The target is plasmid stabilization system protein ParE from Flavobacteriaceae.

Target sequence: MGNKIKPVELTTRATNDLGKFKEFYYKSYGAEKTEEIIDIIFDRLELLESPNVDLMKMGSIDEEFSHLKREYRKLVELHCKITYRVGKSKIYVVRIFDTRQDPIKNR

Starting nanobody, numbered sequentially along the chain: QVQLVESGGGLVQVGGSLRLSCVVSGSGVDLKSSGWYRQAPGKRREMVADIVGEDGIYYAGSVKGRFTISRDNAKKTSYLQMNNVKPEDTGVYYCRLLLARRYWGQGTQVTVSS

Folding the sequences together gives this model.
């Protein structure tokens, strides 16, 4: 009864982050490895859409976004931090950031 | 419910062209990120072309310069223009939404002949 799946939606900023992420990884690791990494990231994101997933247990509070009014959460997979918020009808991914880069760029 | 319907495949001669279409339907559908994949008999499915965000367009090395991916967000349709096709392009072609990776259509068969 309250287990409706909330689709995950990437914001424009997160989509651009992903593009930069793929471009960097294609350059560093080649196409095959990069696609494997992207598959792992999106498998993780698809878990957010699972009807059996407890969204309060998924991820943790993203303290780098604590200055904002809404609660932002994060998932870390490999070296990729994914910042998201749970909206009323959707889950919004707002940033996708390689944790080995300067954290101030993840703002 | 997301649905993906690929079309436009068929028999094409080496050096020829084909245009594949993928119509996406369902509530809450978002085409911000979509891609084309292919699978040859006995091989793993591989990425062919990918749109990620506004300006991120990526191609497999084997198709770069020959294939062009595009989208029409108003029609919820992704396109793959295949030019100068080669025998190794033979396979079943699938479109995929980046966030709905579990939803595969039946695909559309492309067969390249001499």
């Amino acid at each position: 009864m309250g287990n409706k799946i909330k689709p995950v939606e990437l914001t424009t900023r997160a989509t651009n982050d992903l593009g930069k992420f793929k471009e960097f990884y294609y350059k560093s690791y080649g196409a095959e490895k990069t696609e494997e990494i992207i598959d792992i990231i999106f498998d993780r994101l698809e878990l957010l859409e699972s009807p059996n997933v407890d969204l309060m247990k998924m991820g943790s509070i993203d303290e780098e976004f604590s200055h904002l009014k809404r609660e932002y959460r994060k998932l870390v997979e490999l070296h990729c931090k994914i910042t998201y918020r749970v909206g009323k009808s959707k889950i919004y991914v707002v940033r996708i950031f390689d944790t080995r880069q300067d954290p101030i760029k993840n703002r | 419910q997301v649905q993906l319907v690929e079309s436009g495949g068929g028999l094409v001669q080496v050096g020829g062209s084909l245009r594949l279409s993928c119509v996406v339907s369902g509530s809450g559908v978002d085409l911000k990120s979509s891609g084309w994949y292919r699978q040859a008999p006995g091989k793993r499915r591989e990425m062919v072309a990918d749109i990620v965000g506004e300006d991120g367009i990526y191609y497999a090395g084997s198709v770069k310069g020959r294939f062009t991916i595009s989208r029409d967000n108003a029609k919820k349709t992704s396109y793959l223009q295949m030019n100068n096709v080669k025998p190794e392009d033979t396979g079943v072609y699938y479109c995929r939404l980046l966030l709905a990776r579990r939803y595969w259509g039946q695909g559309t068969q492309v067969t390249v002949s001499s």

All structures and binding outcomes here are computed predictions, and none is an assay measurement.

## Trial 1: L99P and R101H

The bottom line on L99P with R101H, both in CDR3, is no predicted change in binding. Binder Leu99 packs against target Leu10 and Phe42, whereas proline meets target Thr15. Binder Arg101 lies against target Phe42 and forms a salt bridge with Asp39, but histidine finds no lasting partner. The pose shifts, and binder Arg44 loses its bridge to target Glu32. Binder Arg102 reaches target Phe42, perhaps compensating. Neither edit is kept.

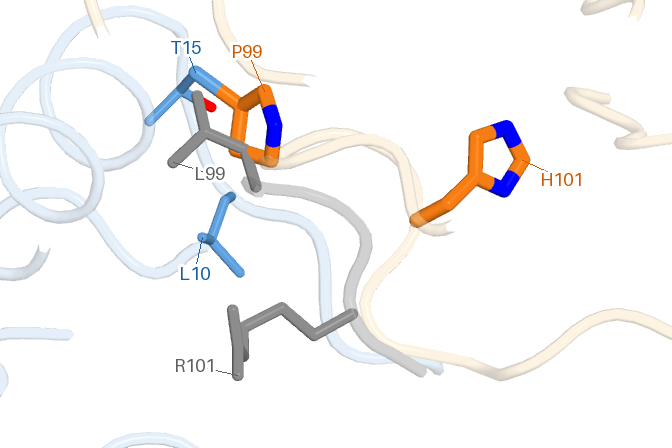
L99P and R101H near target Leu10 and Thr15, with old side chains in gray, new ones in orange and target residues in blue. Each close-up shows one of several predicted models, with close polar atoms joined by dashes; the description keeps to bonds found in a majority of the models.

## Trial 2: S33Y

On the matter of S33Y, predicted binding improves. In CDR1, Ser33 only grazes target Thr15, while tyrosine packs against target Leu10 and hydrogen-bonds to its backbone. The binder resettles, adding a contact between its Leu99 and target Leu45 while giving up some packing elsewhere. The larger side chain probably reaches surface that serine cannot. S33Y enters the parent sequence.

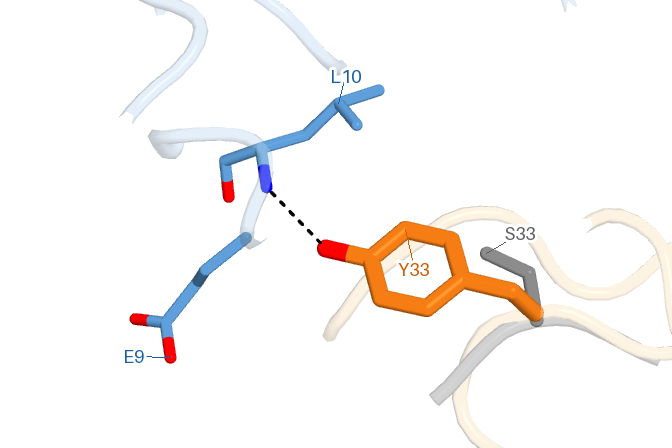
S33Y beside target Glu9 and Leu10.

## Trial 3: L98P

The L98P variant looks, in the model, like a worse binder than the parent sequence. Leu98 in CDR3 rests on target Phe42, but the proline variant cannot be placed reliably. Proline restricts the backbone and lacks an amide hydrogen, so it may distort the loop. Leu98 stays.

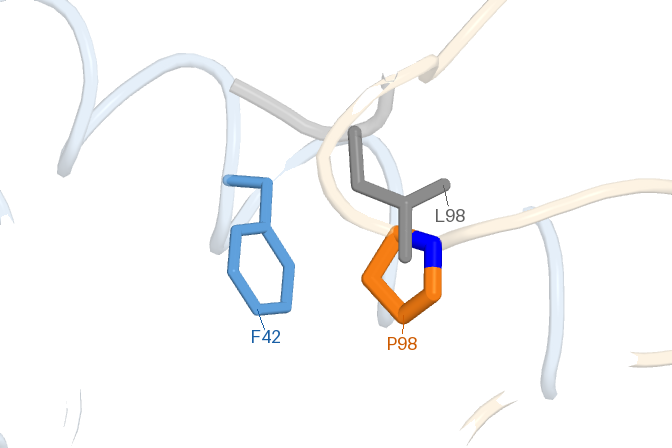
L98P with target Phe42.

## Trial 4: K32Y

Under K32Y, predicted affinity for the target falls sharply. Lys32 in CDR1 merely brushes target Glu9, and the tyrosine variant has no dependable pose. So faint a contact does not explain so large a loss, although a flexible, positive side chain may suit this acidic neighbor better than a ring. The edit is dropped.

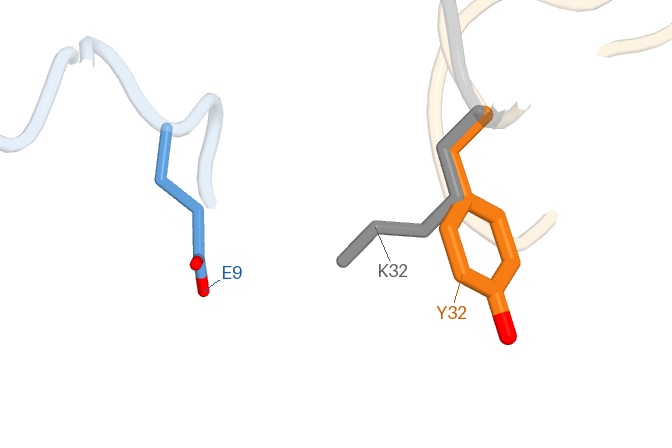
K32Y, overlaid on the earlier pose, near target Glu9.

## Trial 5: Y58F and R101Q

With Y58F and R101Q, the binder is expected to hold the target about as before. In CDR2, Tyr58 hydrogen-bonds to the backbone of target Gly19. Phenylalanine cannot, but it packs on Gly19 and Thr15. Gln101 exchanges the arginine's contacts with target Asp39 and Phe42 for a backbone hydrogen bond to Glu46. Binder Arg102 takes over the salt bridge to Asp39, which may cushion the loss. The parent sequence is unchanged.

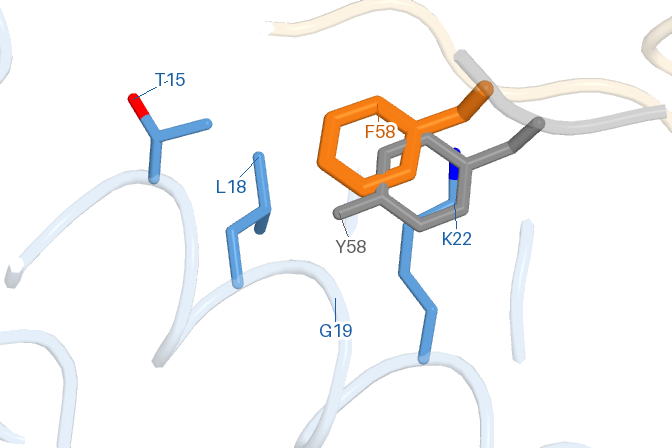
Y58F among target Thr15, Leu18, Gly19 and Lys22.

## Trial 6: R101H

For R101H alone, the bottom line is poorer predicted binding. Arg101 pairs with target Asp39 and packs on Phe42, while the histidine variant yields no trustworthy pose. Histidine is shorter and mostly uncharged, a poor substitute beside acidic residues. Yet both earlier paired edits lose this bridge without a net penalty, so its importance seems to depend on the surrounding sequence. Arg101 remains.

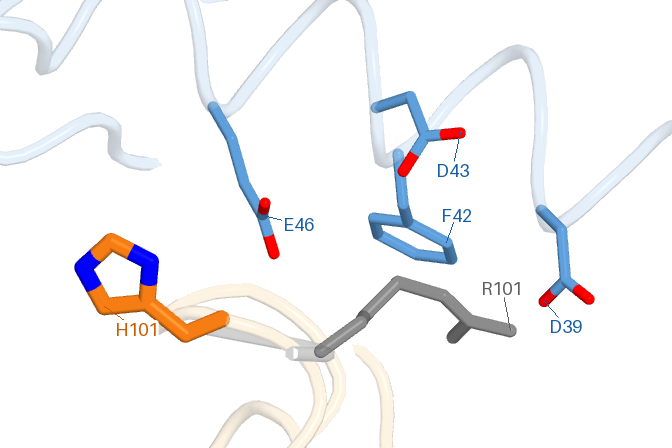
R101H near target Asp39, Phe42, Asp43 and Glu46.

## Trial 7: G56Y

As for G56Y, modelled binding improves. Gly56 in CDR2 scarcely reaches target Thr15. Tyrosine hydrogen-bonds to target Asn16 and lies across Gly19, Lys20 and Glu23, where the absence of a side chain on Gly19 plausibly leaves room against the helix.

The pose moves as well. Binder Tyr33 leaves target Leu10, binder Lys32 packs on target Leu10 and Thr15, and framework Met47 meets target Tyr26. G56Y is carried forward.

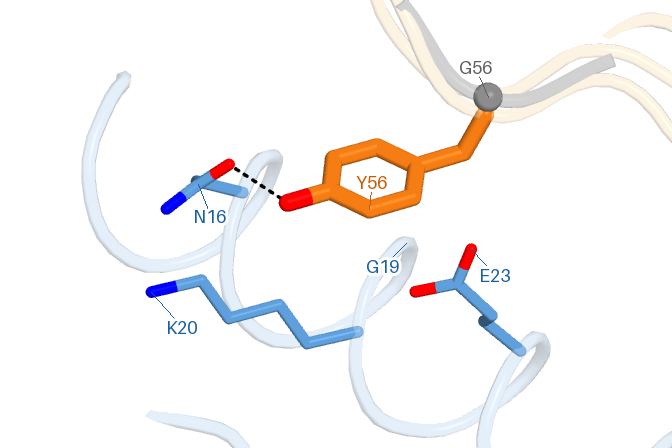
G56Y against target Asn16, Gly19, Lys20 and Glu23.

## Trial 8: Y33W

The Y33W variant is predicted to be neither a better nor a worse binder than the parent sequence. Tyr33 now packs on target Lys22 and Phe42, and tryptophan covers target Leu18, Ile38 and Phe42. That hydrophobic patch suits an indole ring, but binder Lys32 and Val52 lose packing, which may cancel any benefit. Tyr33 is retained.

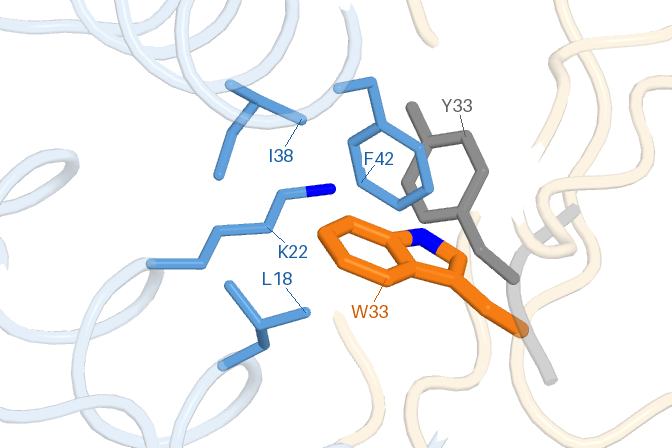
Y33W among target Leu18, Lys22, Ile38 and Phe42.

## Trial 9: L99I

Under L99I, computed affinity goes down. Leu99 lightly touches target Val8, Leu10 and Leu45, whereas isoleucine packs on Phe42. Binder Lys32 loses target Leu10, binder Val52 loses target Thr15 and Lys22, and binder Asp50 comes close to the like-charged target Glu35. These indirect changes may outweigh the new contact. The parent sequence keeps Leu99.

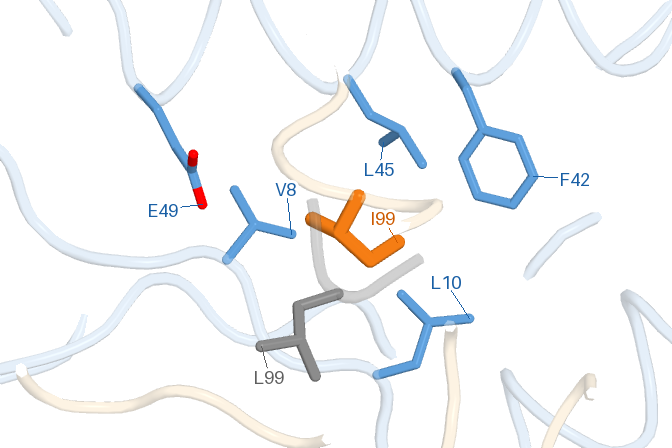
L99I near target Val8, Leu10, Phe42, Leu45 and Glu49.

## Trial 10: Y58F

With Y58F alone, the model suggests that the binder may well bind more avidly. Tyr58 at this stage packs only on target Tyr26, without its earlier hydrogen bond. Phenylalanine adds target Lys22 and Glu23, so removing an unpaired hydroxyl may let the ring fit better along the helix.

The gain comes despite a lost salt bridge between binder Arg96 and target Asp39, and the approach of binder Asp50 to target Glu35. The neutral result in trial 5 involves a different pose and a second edit. Y58F joins the parent sequence.

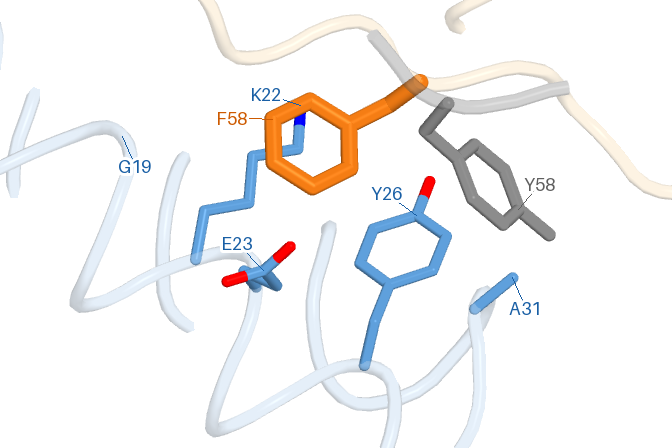
Y58F beside target Lys22, Glu23 and Tyr26.

## Trial 11: R101K

The bottom line on R101K is that predicted binding is unaffected. Arg101 now forms its salt bridge with target Glu49. Lysine preserves that bridge and packs on target Glu46, suggesting that either long, positive side chain serves in this pose. The edit is not adopted.

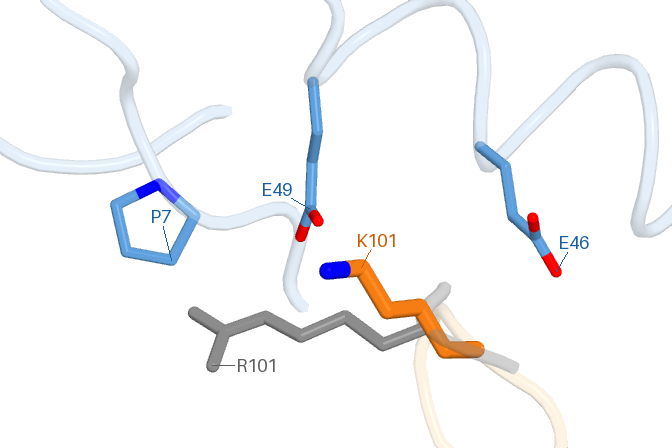
R101K near target Glu46 and Glu49.

## Trial 12: V52I

On the matter of V52I, binding is modelled as essentially unchanged. Val52 in CDR2 contacts target Leu18 and Gly19, while isoleucine keeps only Leu18. The extra carbon finds no new partner, and the loss of a bridge between binder Arg102 and target Asp43 carries no evident cost. Val52 stays.

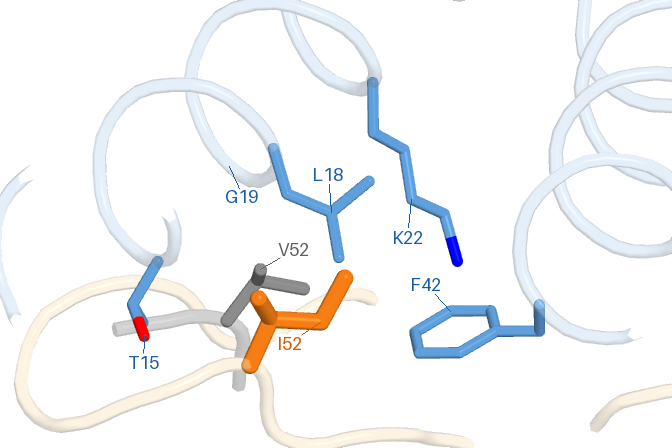
V52I near target Leu18 and Gly19.

## Trial 13: V52W

The V52W variant looks about equal to the parent sequence in predicted binding. Tryptophan keeps valine's contacts and extends to target Lys22, Ile38 and Phe42. However, the binder shifts, its Tyr33 reaching target Leu10 and Thr15 while its Lys32 leaves target Thr12 and Thr15. The bulk appears to redistribute contacts without a net benefit, and the edit is set aside.

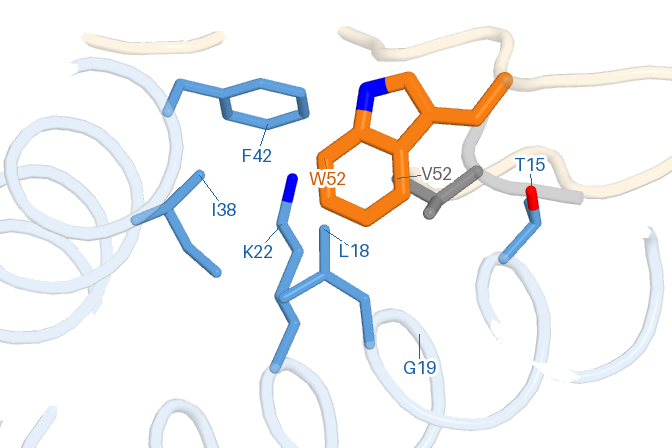
V52W among target Leu18, Gly19, Lys22, Ile38 and Phe42.

## Trial 14: Y56M

Under Y56M, expected affinity holds steady. Methionine covers the same target residues as tyrosine: Gly19, Lys20 and Glu23. This suggests that the position needs a side chain large enough to span the helix surface, whether aromatic or not. Tyr56 is kept.

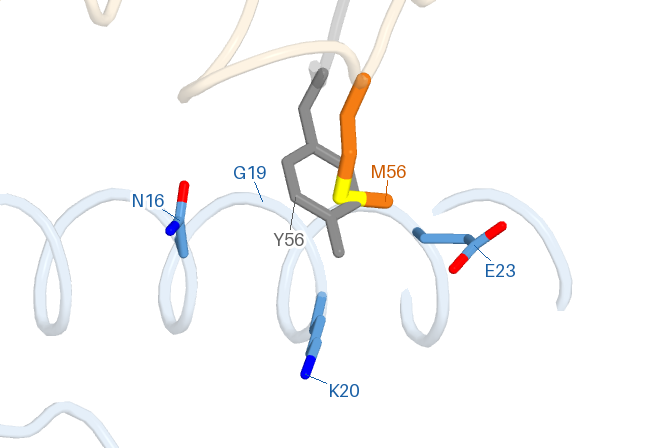
Y56M against target Gly19, Lys20 and Glu23.

## Trial 15: Y59R

With Y59R, the binder is predicted to bind much as before. Both tyrosine and arginine at this CDR2 position only skim target Tyr26, so the added charge probably lies too far out to matter. The parent sequence stands.

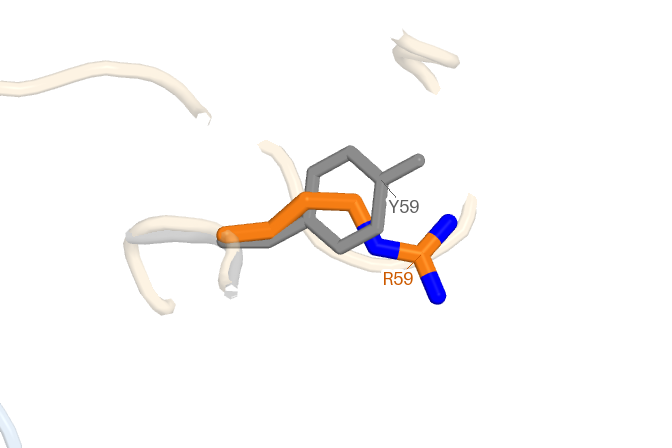
Y59R, with no target residue close enough to be drawn.

## Trial 16: S34I and L98V

For S34I with L98V, the bottom line is improved predicted binding. Neither serine nor isoleucine at CDR1 position 34 makes a persistent target contact. Leu98 has by now lost its contact with target Phe42, and valine restores it. Binder Leu99 gains a backbone-to-backbone hydrogen bond with target Leu10, and binder Tyr33 and Val52 pack on target Thr15. The two branched side chains may help position the loops, but their contributions cannot be separated. Both are kept.

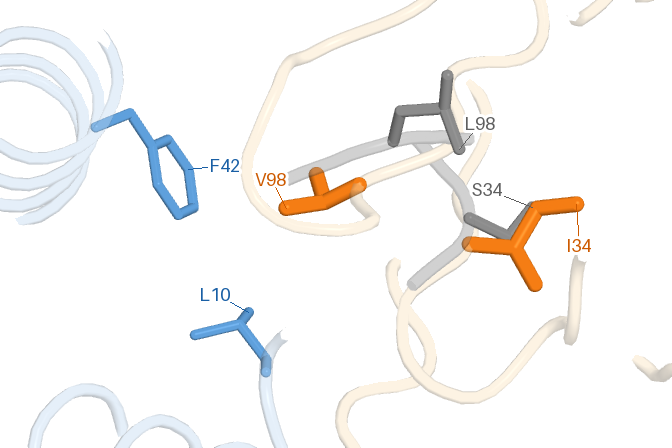
S34I and L98V, with target Leu10 and Phe42.

## The final design and what ParE favors

The best design carries S33Y, S34I, G56Y, Y58F and L98V. It has a confidently modelled interface and is predicted to bind far better than the starting nanobody.

Final sequence: QVQLVESGGGLVQVGGSLRLSCVVSGSGVDLKYIGWYRQAPGKRREMVADIVGEDYIFYAGSVKGRFTISRDNAKKTSYLQMNNVKPEDTGVYYCRLVLARRYWGQGTQVTVSS

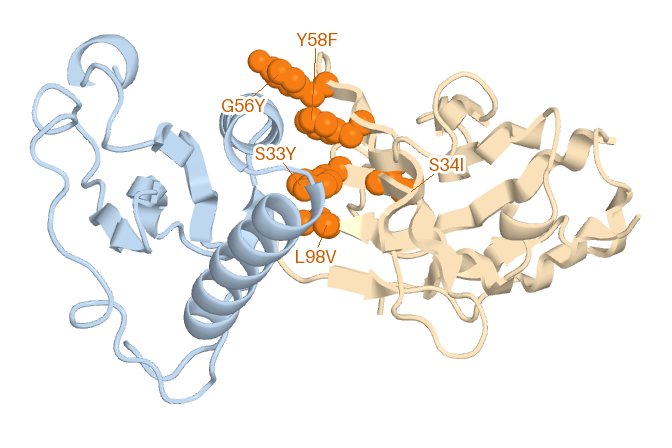
The final complex, with the target in pale blue, the binder in pale orange and the changed side chains as orange spheres.

The predictions favor nonpolar coverage of the target helix from Thr15 to Tyr26 and of nearby Phe42. On the binder, this means an aromatic residue at 33, tyrosine or methionine at 56, and phenylalanine at 58. Valine suffices at 52, and Val98, accompanied by Ile34, meets target Phe42. Binder Lys32 and Leu99 both hydrogen-bond to target Leu10 through its backbone.

Around this core, the models favor complementary charges. Binder Arg102 pairs with target Asp39, Asp43 and Glu46, and arginine or lysine at binder position 101 pairs with target Glu49. Binder Arg44 and Asp50 bridge to target Glu32 and Lys22, respectively.

The edits to avoid, each predicted to weaken binding where tried alone, are L98P, L99I, R101H and especially K32Y. Extra bulk brings no computed gain at 52 or beyond tyrosine at 33, and neither does a positive charge at 59.